Mutating an antibody Fv against the Sushi domain of mouse complement C1r-B

The antibody covered a surface of strands and adjoining loops on the Sushi domain of the mouse complement C1r-B subcomponent, where charged, polar and aliphatic side chains lay side by side. All structures and binding effects described here came from computational prediction, and none was measured in a laboratory.

Target sequence: KNCGQPQSLSNGDFRYITTKGVTTYEASIQYHCHEPYYKMLTRAGSSESMRGIYTCTAQGIWKNEEEGEKMPRCLP

Starting Fv: VH: QVQLVQSGAEVKKPGSSVKVSCKASGYNFTVYDYHWVRQAPGQGLEWMGEIAADNGETDYNQRFKGRVTITADESTSTAYMELSSLRSEDTAVYYCARVNPQLGLGLAIWGQGTLVTVSS VL: DIVMTQTPLSLSVTPGQPASISCRSSQSLVDKLGFNYLHWYLQKPGQSPQLLIYEASNRASGVPDRFSGSGSGTDFTLKISRVEAEDVGVYYCMQNFESPYTFGQGTKLEIK

Predicted structure:
């Protein structure tokens, strides 16, 4: 299953943790906010959720262990 | 459970070649880059190169220019490192390694190592 | 190539005492997103290297909290707050910011 291009993050970016450009099952990315001006906020607010790591599931969905499908936000 | 299982120890003569295998267990071989690192007896760690299993792209340490070839076989979930024109200085333990995505870009998963001895 | 310089190269510590290992790189290891491409490994006698600290300051799974990493850019430190017998081995820093990836020379830690 393919999760496709990770969704853009306003005032932030992502990097591939697994092979660059590969978006199939088990691929992993990490969101990050443009520091020092923007700070990451997540719904869970935990240090794990703020690591911003999303993995492609068998259902073709980028998913963080605590935030599920929901993306973090980058706020000033 | 993720493992990298390497082929067994080898004894080689100078001038010959050795090919070490690294079989990956787990779900998807092709989303990872596989790295090769060697360690001569009593010495430190030396990165040899890597391969992106998805498309076969490699990156080699120029110290080994022309002598190292890294390949990957998706059908067997196995990465290979071949070192040619062996010298006694190539006697070392050869490791394969890859990331654990939960641990960022650190090489968290290592094979058990393969001793290659080069002697006359 | 990025040169990684570890100090000290050898360390003998009384159990329960702290230890500190320095790693310096010949150029900055921080990217435009703020990640430091510096990792610490412990190689226990007869074993494969094991990841202790990734990206300068993050403990790998299962690593006791007496291990900590700090630093950014070119100057990095691994600290052990209270050395235990199981900590014996050789510690390596490693950069994967720029190919070829390189390791420090290693710091051998022994118990007095």
């Amino acid at each position: 299953k393919n999760c496709g291009q990770p969704q853009s993050l306003s005032n932030g970016d992502f990097r591939y943790i697994t092979t660059k450009g590969v978006t199939t099952y088990e691929a992993s990315i990490q969101y990050h906010c443009h520091e020092p001006y923007y700070k990451m906020l997540t719904r869970a607010g935990s240090s794990e959720s703020m690591r911003g790591i999303y993995t492609c599931t068998a259902q073709g969905i980028w998913k963080n262990e605590e935030e599920g499908e929901k993306m973090p936000r980058c706020l000033p | 459970q993720v493992q990298l299982v390497q082929s067994g120890a080898e004894v080689k003569k100078p001038g010959s070649s050795v090919k070490v295998s690294c079989k990956a267990s787990g779900y998807n071989f092709t989303v990872y880059d596989y790295h090769w690192v060697r360690q001569a007896p009593g010495q430190g760690l030396e990165w040899m190169g890597e391969i992106a299993a998805d498309n076969g792209e490699t990156d080699y340490n120029q110290r080994f220019k022309g002598r190292v070839t890294i390949t990957a076989d998706e059908s067997t979930s196995t990465a290979y490192m071949e070192l040619s024109s062996l010298r006694s200085e190539d006697t070392a333990v050869y490791y394969c390694a890859r990331v654990n995505p939960q641990l960022g870009l650190g090489l968290a998963i290592w094979g058990q190592g393969t001793l290659v001895t080069v002697s006359s | 190539d990025i040169v990684m310089t570890q100090t000290p190269l050898s360390l003998s510590v009384t159990p329960g005492q702290p230890a500190s290992i320095s790693c310096r790189s010949s150029q900055s290891l921080v990217d435009k997103l703020g990640f430091n491409y510096l990792h610490w490994y412990l190689q226990k006698p007869g074993q494969s290297p094991q990841l202790l600290i990734y990206e300068a300051s993050n403990r790998a799974s299962g690593v006791p909290d007496r291990f900590s990493g700090s630093g950014s850019g070119t100057d990095f430190t691994l600290k052990i707050s209270r050395v235990e017998a199981e900590d014996v081995g050789v510690y390596y820093c490693m950069q994967n910011f720029e190919s070829p990836y390189t390791f420090g020379q290693g710091t051998k830690l022994e118990i007095k």

Numbering runs sequentially along each chain and follows no antibody scheme. Antibody residues are marked VH or VL. Each mutant was made from, and compared with, the working design, meaning the best one found up to that point.

1. VL p.Leu33Asp changed a CDR-L1 leucine whose backbone hydrogen-bonded to target His32. As a variant of the starting Fv, it was predicted to be a stronger binder, and it became the working design. The aspartate rested against His32 without that hydrogen bond. A polar side chain may have suited this spot better than a greasy one, but the contacts did not explain the gain.

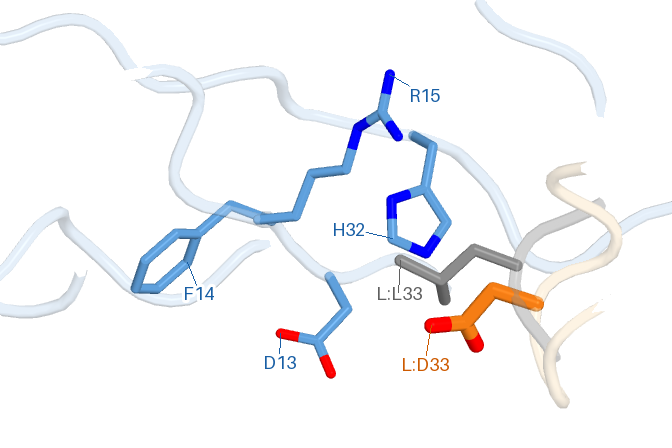
VL p.Leu33Asp is shown with the old side chain in gray, the new one in orange, and target Asp13, Phe14, Arg15 and His32 in blue. Each close-up shows one of several predicted models, with close polar atoms joined by dashes; the text goes by what most predictions agree on, which may be fewer bonds.

2. VH p.Tyr32Ala removed the ring of a CDR-H1 tyrosine that lay against target Thr18 and hydrogen-bonded through its backbone to target Thr19. Versus the working design, the mutant was predicted to bind far more weakly, and it was dropped. No reliable bound pose emerged. Alanine has the same backbone groups, so the ring probably mattered by covering Thr18 or bracing the loop.

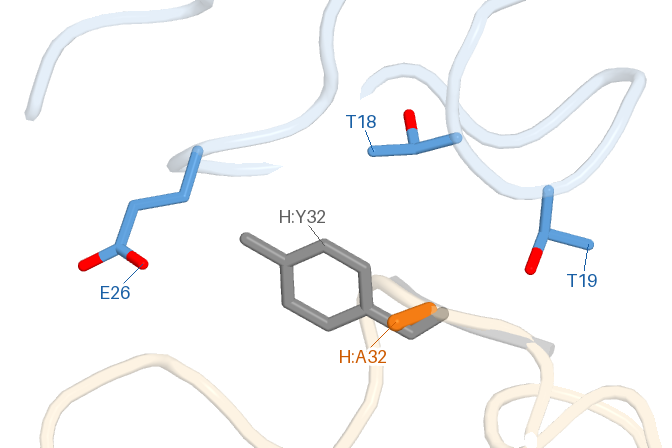
VH p.Tyr32Ala is overlaid on the working design's pose beside target Thr18, Thr19 and Glu26.

3. VH p.Asp33Pro + VL p.Phe97Asp altered CDR-H1 and CDR-L3. VH Asp33 had touched target Thr19 and hydrogen-bonded to it through backbone and side chain, while VL Phe97 had no consistent target contact. When the pair was introduced, modelled binding was greatly weakened, and neither was kept. The proline still touched Thr19 but made no hydrogen bond, and the backbone bond from VH Tyr32 to Thr19 vanished too. VL Asp97 made no lasting contact. Proline lacks an amide hydrogen and a polar side chain, which made it a suspect, although this mutant could not apportion the blame.

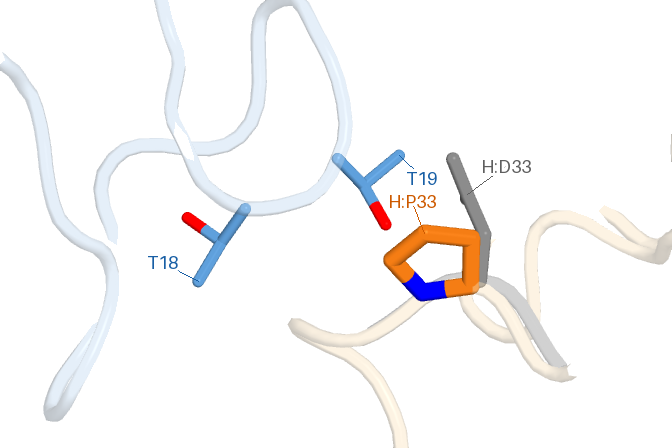
VH p.Asp33Pro is shown with target Thr18 and Thr19.

4. VH p.Asp54Tyr + VH p.Gln102Gly replaced a CDR-H2 aspartate lying against target Val22 and a CDR-H3 glutamine that grazed target Ser49, Met50, Ile53 and Glu65. For this mutant the predicted strength of binding grew, and both mutations were carried forward. The tyrosine stayed on Val22, and the glycine only brushed Ser49 and Met50. VH Val99 gained contact with target Ile17, while VH Asn28 stopped packing against target Tyr25 and VH Val31 left Val22. An aromatic ring plausibly suited valine better than a carboxylate did, and glycine may have let CDR-H3 settle, but neither mutation was tested alone on this working design.

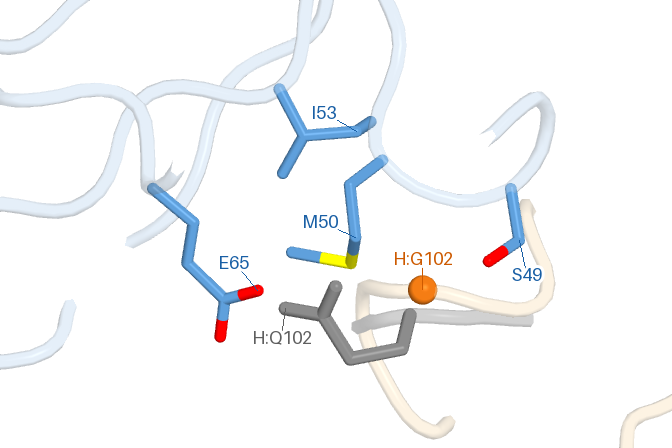
VH p.Gln102Gly is shown with target Ser49, Met50, Ile53 and Glu65.

5. VH p.Asp33Pro, now by itself, replaced the aspartate hydrogen-bonded to target Thr19. It left the Fv a weaker predicted binder and was discarded. Again the proline merely touched Thr19, and the neighbouring backbone bond from VH Tyr32 was lost. Proline alone was therefore harmful in the model, probably because it disrupted this hydrogen-bond network. The steeper fall in mutant 3 could have reflected either the VL mutation or the different background.

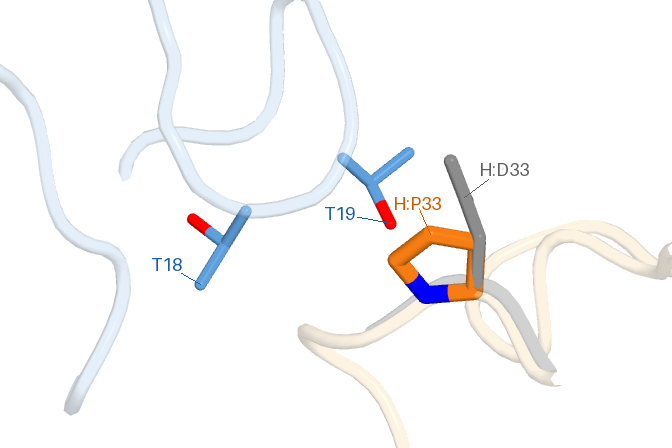
The single mutation VH p.Asp33Pro is shown beside target Thr18 and Thr19.

6. VH p.Val31Ser changed a CDR-H1 valine that nestled among target Thr18, Glu26 and Ala27, its backbone hydrogen-bonded to target Thr19. In the model this appeared to impair binding severely, so valine stayed. Serine kept the Thr19 bonds, touched Glu26 and added a hydrogen bond to the backbone of target Tyr25, against which VH Asn28 now packed too. However, the contacts with Thr18 and Ala27 disappeared, as did the backbone bonds from VH Tyr32 and VH Asp33 to Thr19. The new polar contact apparently could not replace the nonpolar packing that seated the loop.

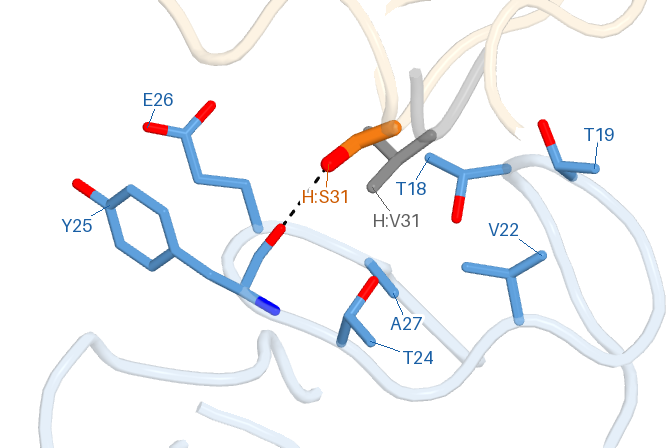
VH p.Val31Ser is shown with target residues including Thr18, Thr19, Tyr25, Glu26 and Ala27.

7. VH p.Leu105Asn + VL p.Tyr54Asp changed a CDR-H3 leucine lying across target Arg15 and Ile17 and a framework tyrosine that skimmed target Ser49. As a variant of the working design, this was a weaker predicted binder and was set aside. The asparagine only grazed target Arg15, Tyr16 and Ile17, while VL Asp54 formed a salt bridge with target Arg51. CDR-H1 gained contacts with target Thr24 and Glu26, but VH Val31 left target Thr18 and VH Pro101 left target Ser28. Lost packing may have outweighed the polar gains, though the mutations were not separated.

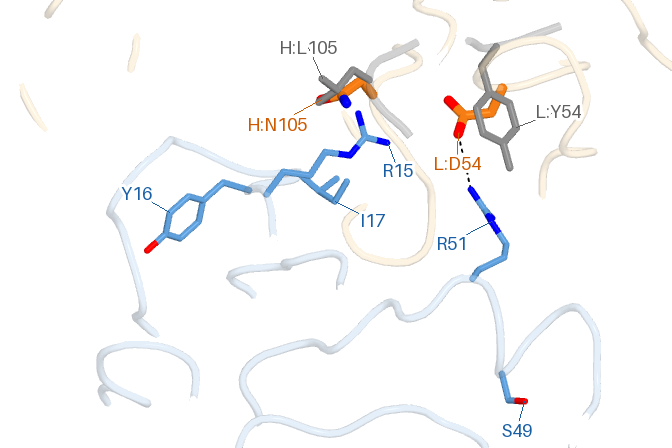
VH p.Leu105Asn + VL p.Tyr54Asp is shown with target Arg15, Tyr16, Ile17, Ser49 and Arg51.

8. VH p.Asp33Glu lengthened the side chain hydrogen-bonded to target Thr19 by one methylene. Compared with the working design, the mutant was computed to bind more weakly and was not kept. Glutamate touched Thr19 without hydrogen-bonding to it, VH Tyr32 lost its bond to Thr19, and VH Val31 lost contact with target Thr18. Taken with the proline result, this suggested that aspartate's hydrogen-bonding geometry mattered and that charge alone was insufficient.

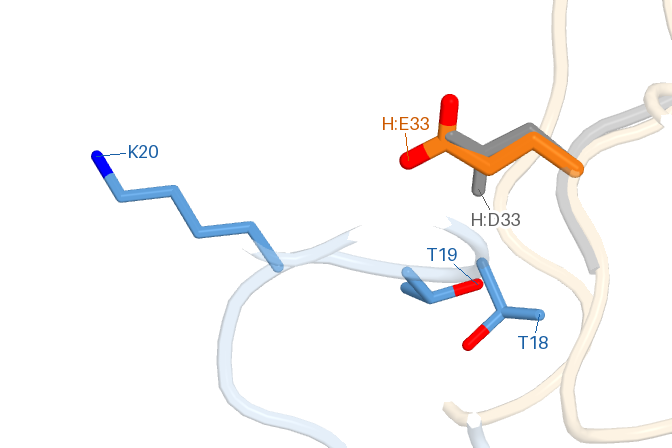
VH p.Asp33Glu is shown with target Thr18, Thr19 and Lys20.

9. VH p.Tyr54Asp + VL p.Asp33Leu restored the starting residues at positions touching target Val22 and His32, respectively. When they were put back, predicted binding was greatly weakened, and the working design stood. VH Asp54 still touched Val22, VL Leu33 regained its backbone bond to His32 and met target Asp13, and the Fv shifted on the target. This supported the value of VH Tyr54 and VL Asp33 as a pair, perhaps in holding the pose, without showing which mattered more.

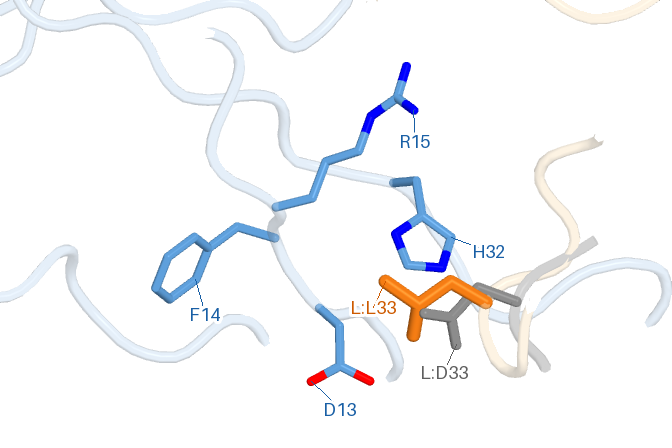
VL p.Asp33Leu is shown with target Asp13, Phe14, Arg15 and His32.

10. VH p.Val31Leu enlarged the side chain sitting among target Thr18, Glu26 and Ala27. For this mutant the computed strength of binding shrank sharply, and it was rejected. Leucine preserved valine's contacts, and CDR-L1 gained interactions with target Gln30 and His32. Yet VH Asn28 lost its hydrogen bonds to target Tyr25 and Glu26, and VH Asp33 no longer packed against target Thr19. The extra bulk probably displaced the surrounding loop. Alongside serine, this pointed to a site sensitive to both size and polarity.

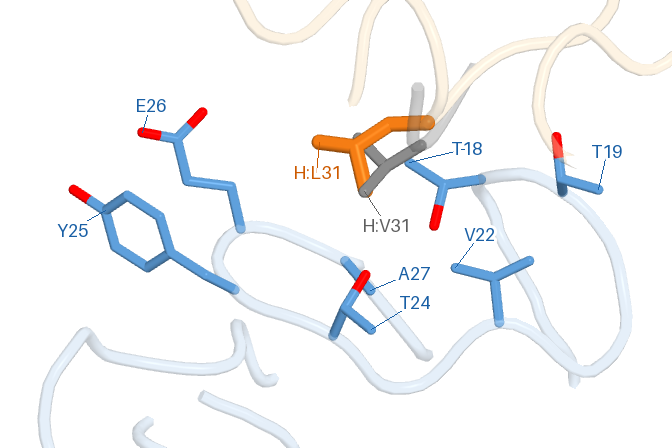
VH p.Val31Leu is shown with target residues including Thr18, Thr19, Tyr25, Glu26 and Ala27.

11. VH p.Val31Lys + VL p.Phe35Tyr changed that same valine and a CDR-L1 phenylalanine resting on target Arg15 and His32. The pair left the Fv a far weaker predicted binder and was dropped. The complex could not be modelled with confidence, so no new contacts could be read. A long, charged lysine seemed the likelier cause, given the other results at VH position 31, but the tyrosine could not be cleared.

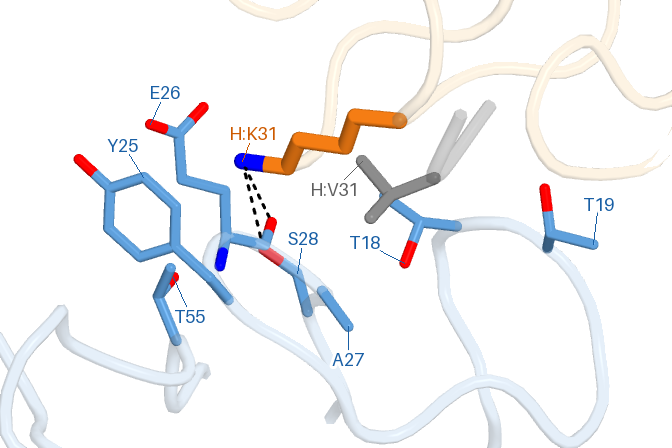
VH p.Val31Lys is shown with target residues including Thr18, Thr19, Glu26 and Ala27.

12. VH p.Gly102Lys put a long, basic side chain where CDR-H3 had only brushed target Ser49 and Met50. As modelled, it appeared to leave binding essentially unaffected, and glycine was retained. The lysine lay against Met50 and formed a salt bridge with target Glu65, while VH Val99 lost contact with target Ile17. These changes may have cancelled out, or the bridge may have been worth little, as is common when charges must shed water to pair.

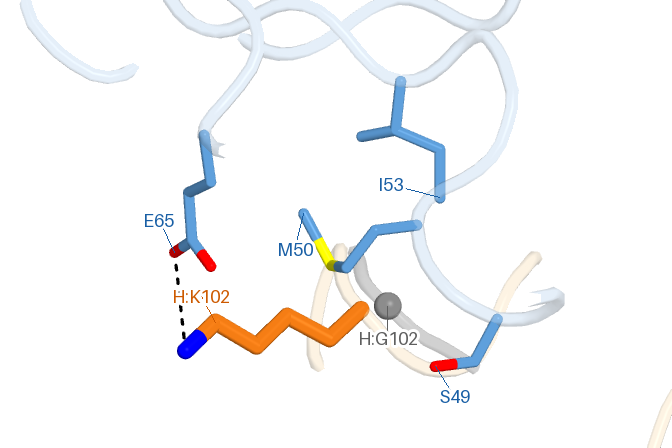
VH p.Gly102Lys is shown with target Ser49, Met50, Ile53 and Glu65.

13. VL p.Tyr37Leu replaced a CDR-L1 tyrosine in glancing contact with target Arg15. This variant of the working design was predicted to be a stronger binder and took its place. Leucine also scarcely reached Arg15, but VL Asp33 gained a hydrogen bond to target His32 while coming close to the like charge of target Asp13. The benefit was probably indirect, with the smaller side chain letting the loop adjust enough to outweigh any repulsion.

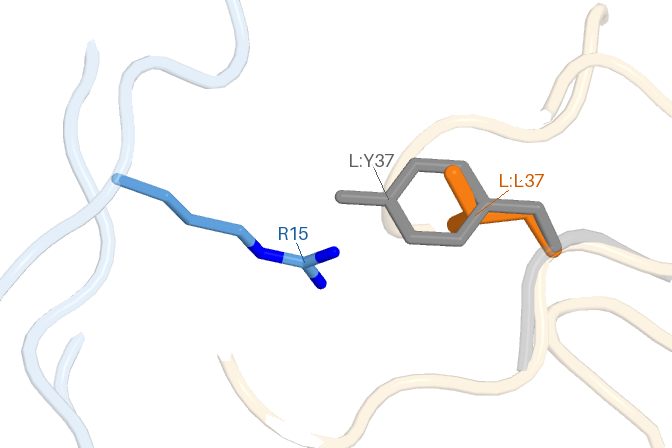
VL p.Tyr37Leu is shown with target Arg15.

14. VH p.Leu105Asp placed a carboxylate where leucine had covered target Arg15 and Ile17. Against the working design, the mutant was expected to bind far more weakly, and it was discarded. It yielded no trustworthy pose. Although aspartate can pair with arginine, this result and the asparagine in mutant 7 suggested a need for nonpolar contact with Ile17 and perhaps the aliphatic stem of Arg15.

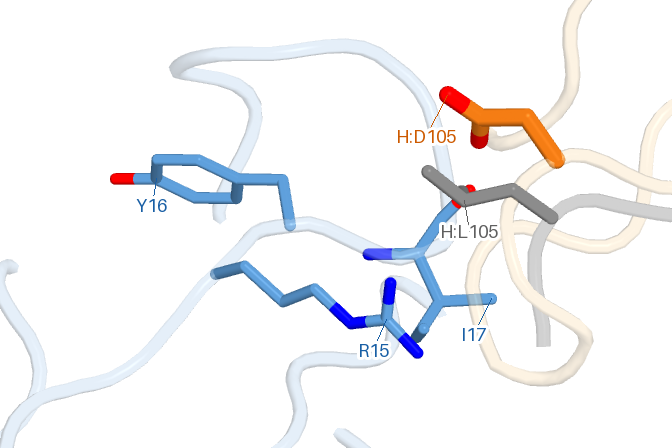
VH p.Leu105Asp is overlaid on the working design's pose beside target Arg15, Tyr16 and Ile17.

15. VH p.Asn28His changed a CDR-H1 asparagine that hydrogen-bonded to the backbone of target Tyr25 and, through its own backbone, to target Glu26, which it also lay against. When histidine was introduced, predicted binding was weakened, so asparagine stayed. Only the packing against Glu26 survived. The bulkier ring probably could not reproduce the amide's hydrogen-bonding geometry.

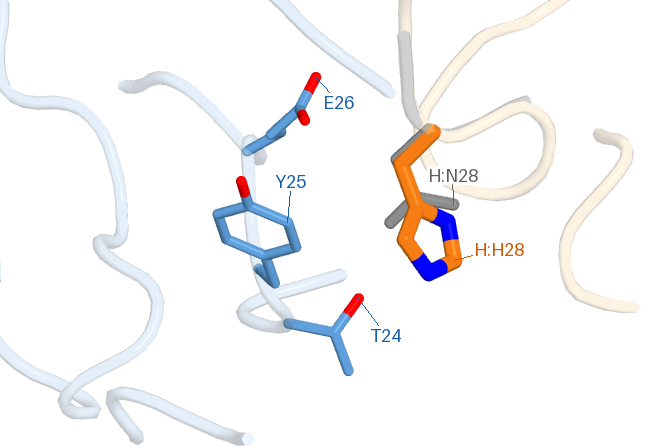
VH p.Asn28His is shown with target Thr24, Tyr25 and Glu26.

The best design overall was mutant 13, which carried VH p.Asp54Tyr + VH p.Gln102Gly + VL p.Leu33Asp + VL p.Tyr37Leu. It was predicted to bind far better than the starting Fv, and its interface was modelled with confidence.

Final Fv: VH: QVQLVQSGAEVKKPGSSVKVSCKASGYNFTVYDYHWVRQAPGQGLEWMGEIAAYNGETDYNQRFKGRVTITADESTSTAYMELSSLRSEDTAVYYCARVNPGLGLGLAIWGQGTLVTVSS VL: DIVMTQTPLSLSVTPGQPASISCRSSQSLVDKDGFNLLHWYLQKPGQSPQLLIYEASNRASGVPDRFSGSGSGTDFTLKISRVEAEDVGVYYCMQNFESPYTFGQGTKLEIK

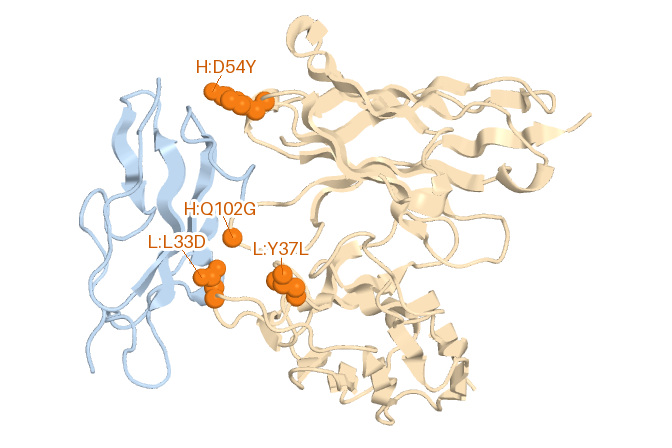
The whole final complex is shown with the target in pale blue, the Fv in pale orange and the side chains that differ from the start as orange spheres.

For this target, the predictions favored an undisturbed CDR-H1 against target Thr18, Thr19 and Tyr25 to Ala27. That meant a small amide at VH Asn28, a compact nonpolar side chain at VH Val31, a ring at VH Tyr32 and a short carboxylate at VH Asp33. They also favored hydrophobic VH Leu105 over target Arg15 and Ile17. VH Val99 on Ile17, VH Pro101 on target Ser28, VL Phe35 on target Arg15 and His32, and the salt bridge from VL Glu55 to Arg15 completed the interface, though none was mutated alone.

The predicted gains came from around that core: aspartate at VL 33 beside target His32, leucine at VL 37, and tyrosine at VH 54 over target Val22 together with glycine at VH 102. The predictions argued against a smaller polar or a bulkier residue at VH 31, alanine at VH 32, proline or a longer acid at VH 33, histidine at VH 28 and polar residues at VH 105. They favored preserving close packing and the hydrogen bonds to target Thr19 over adding salt bridges at the edge of the site.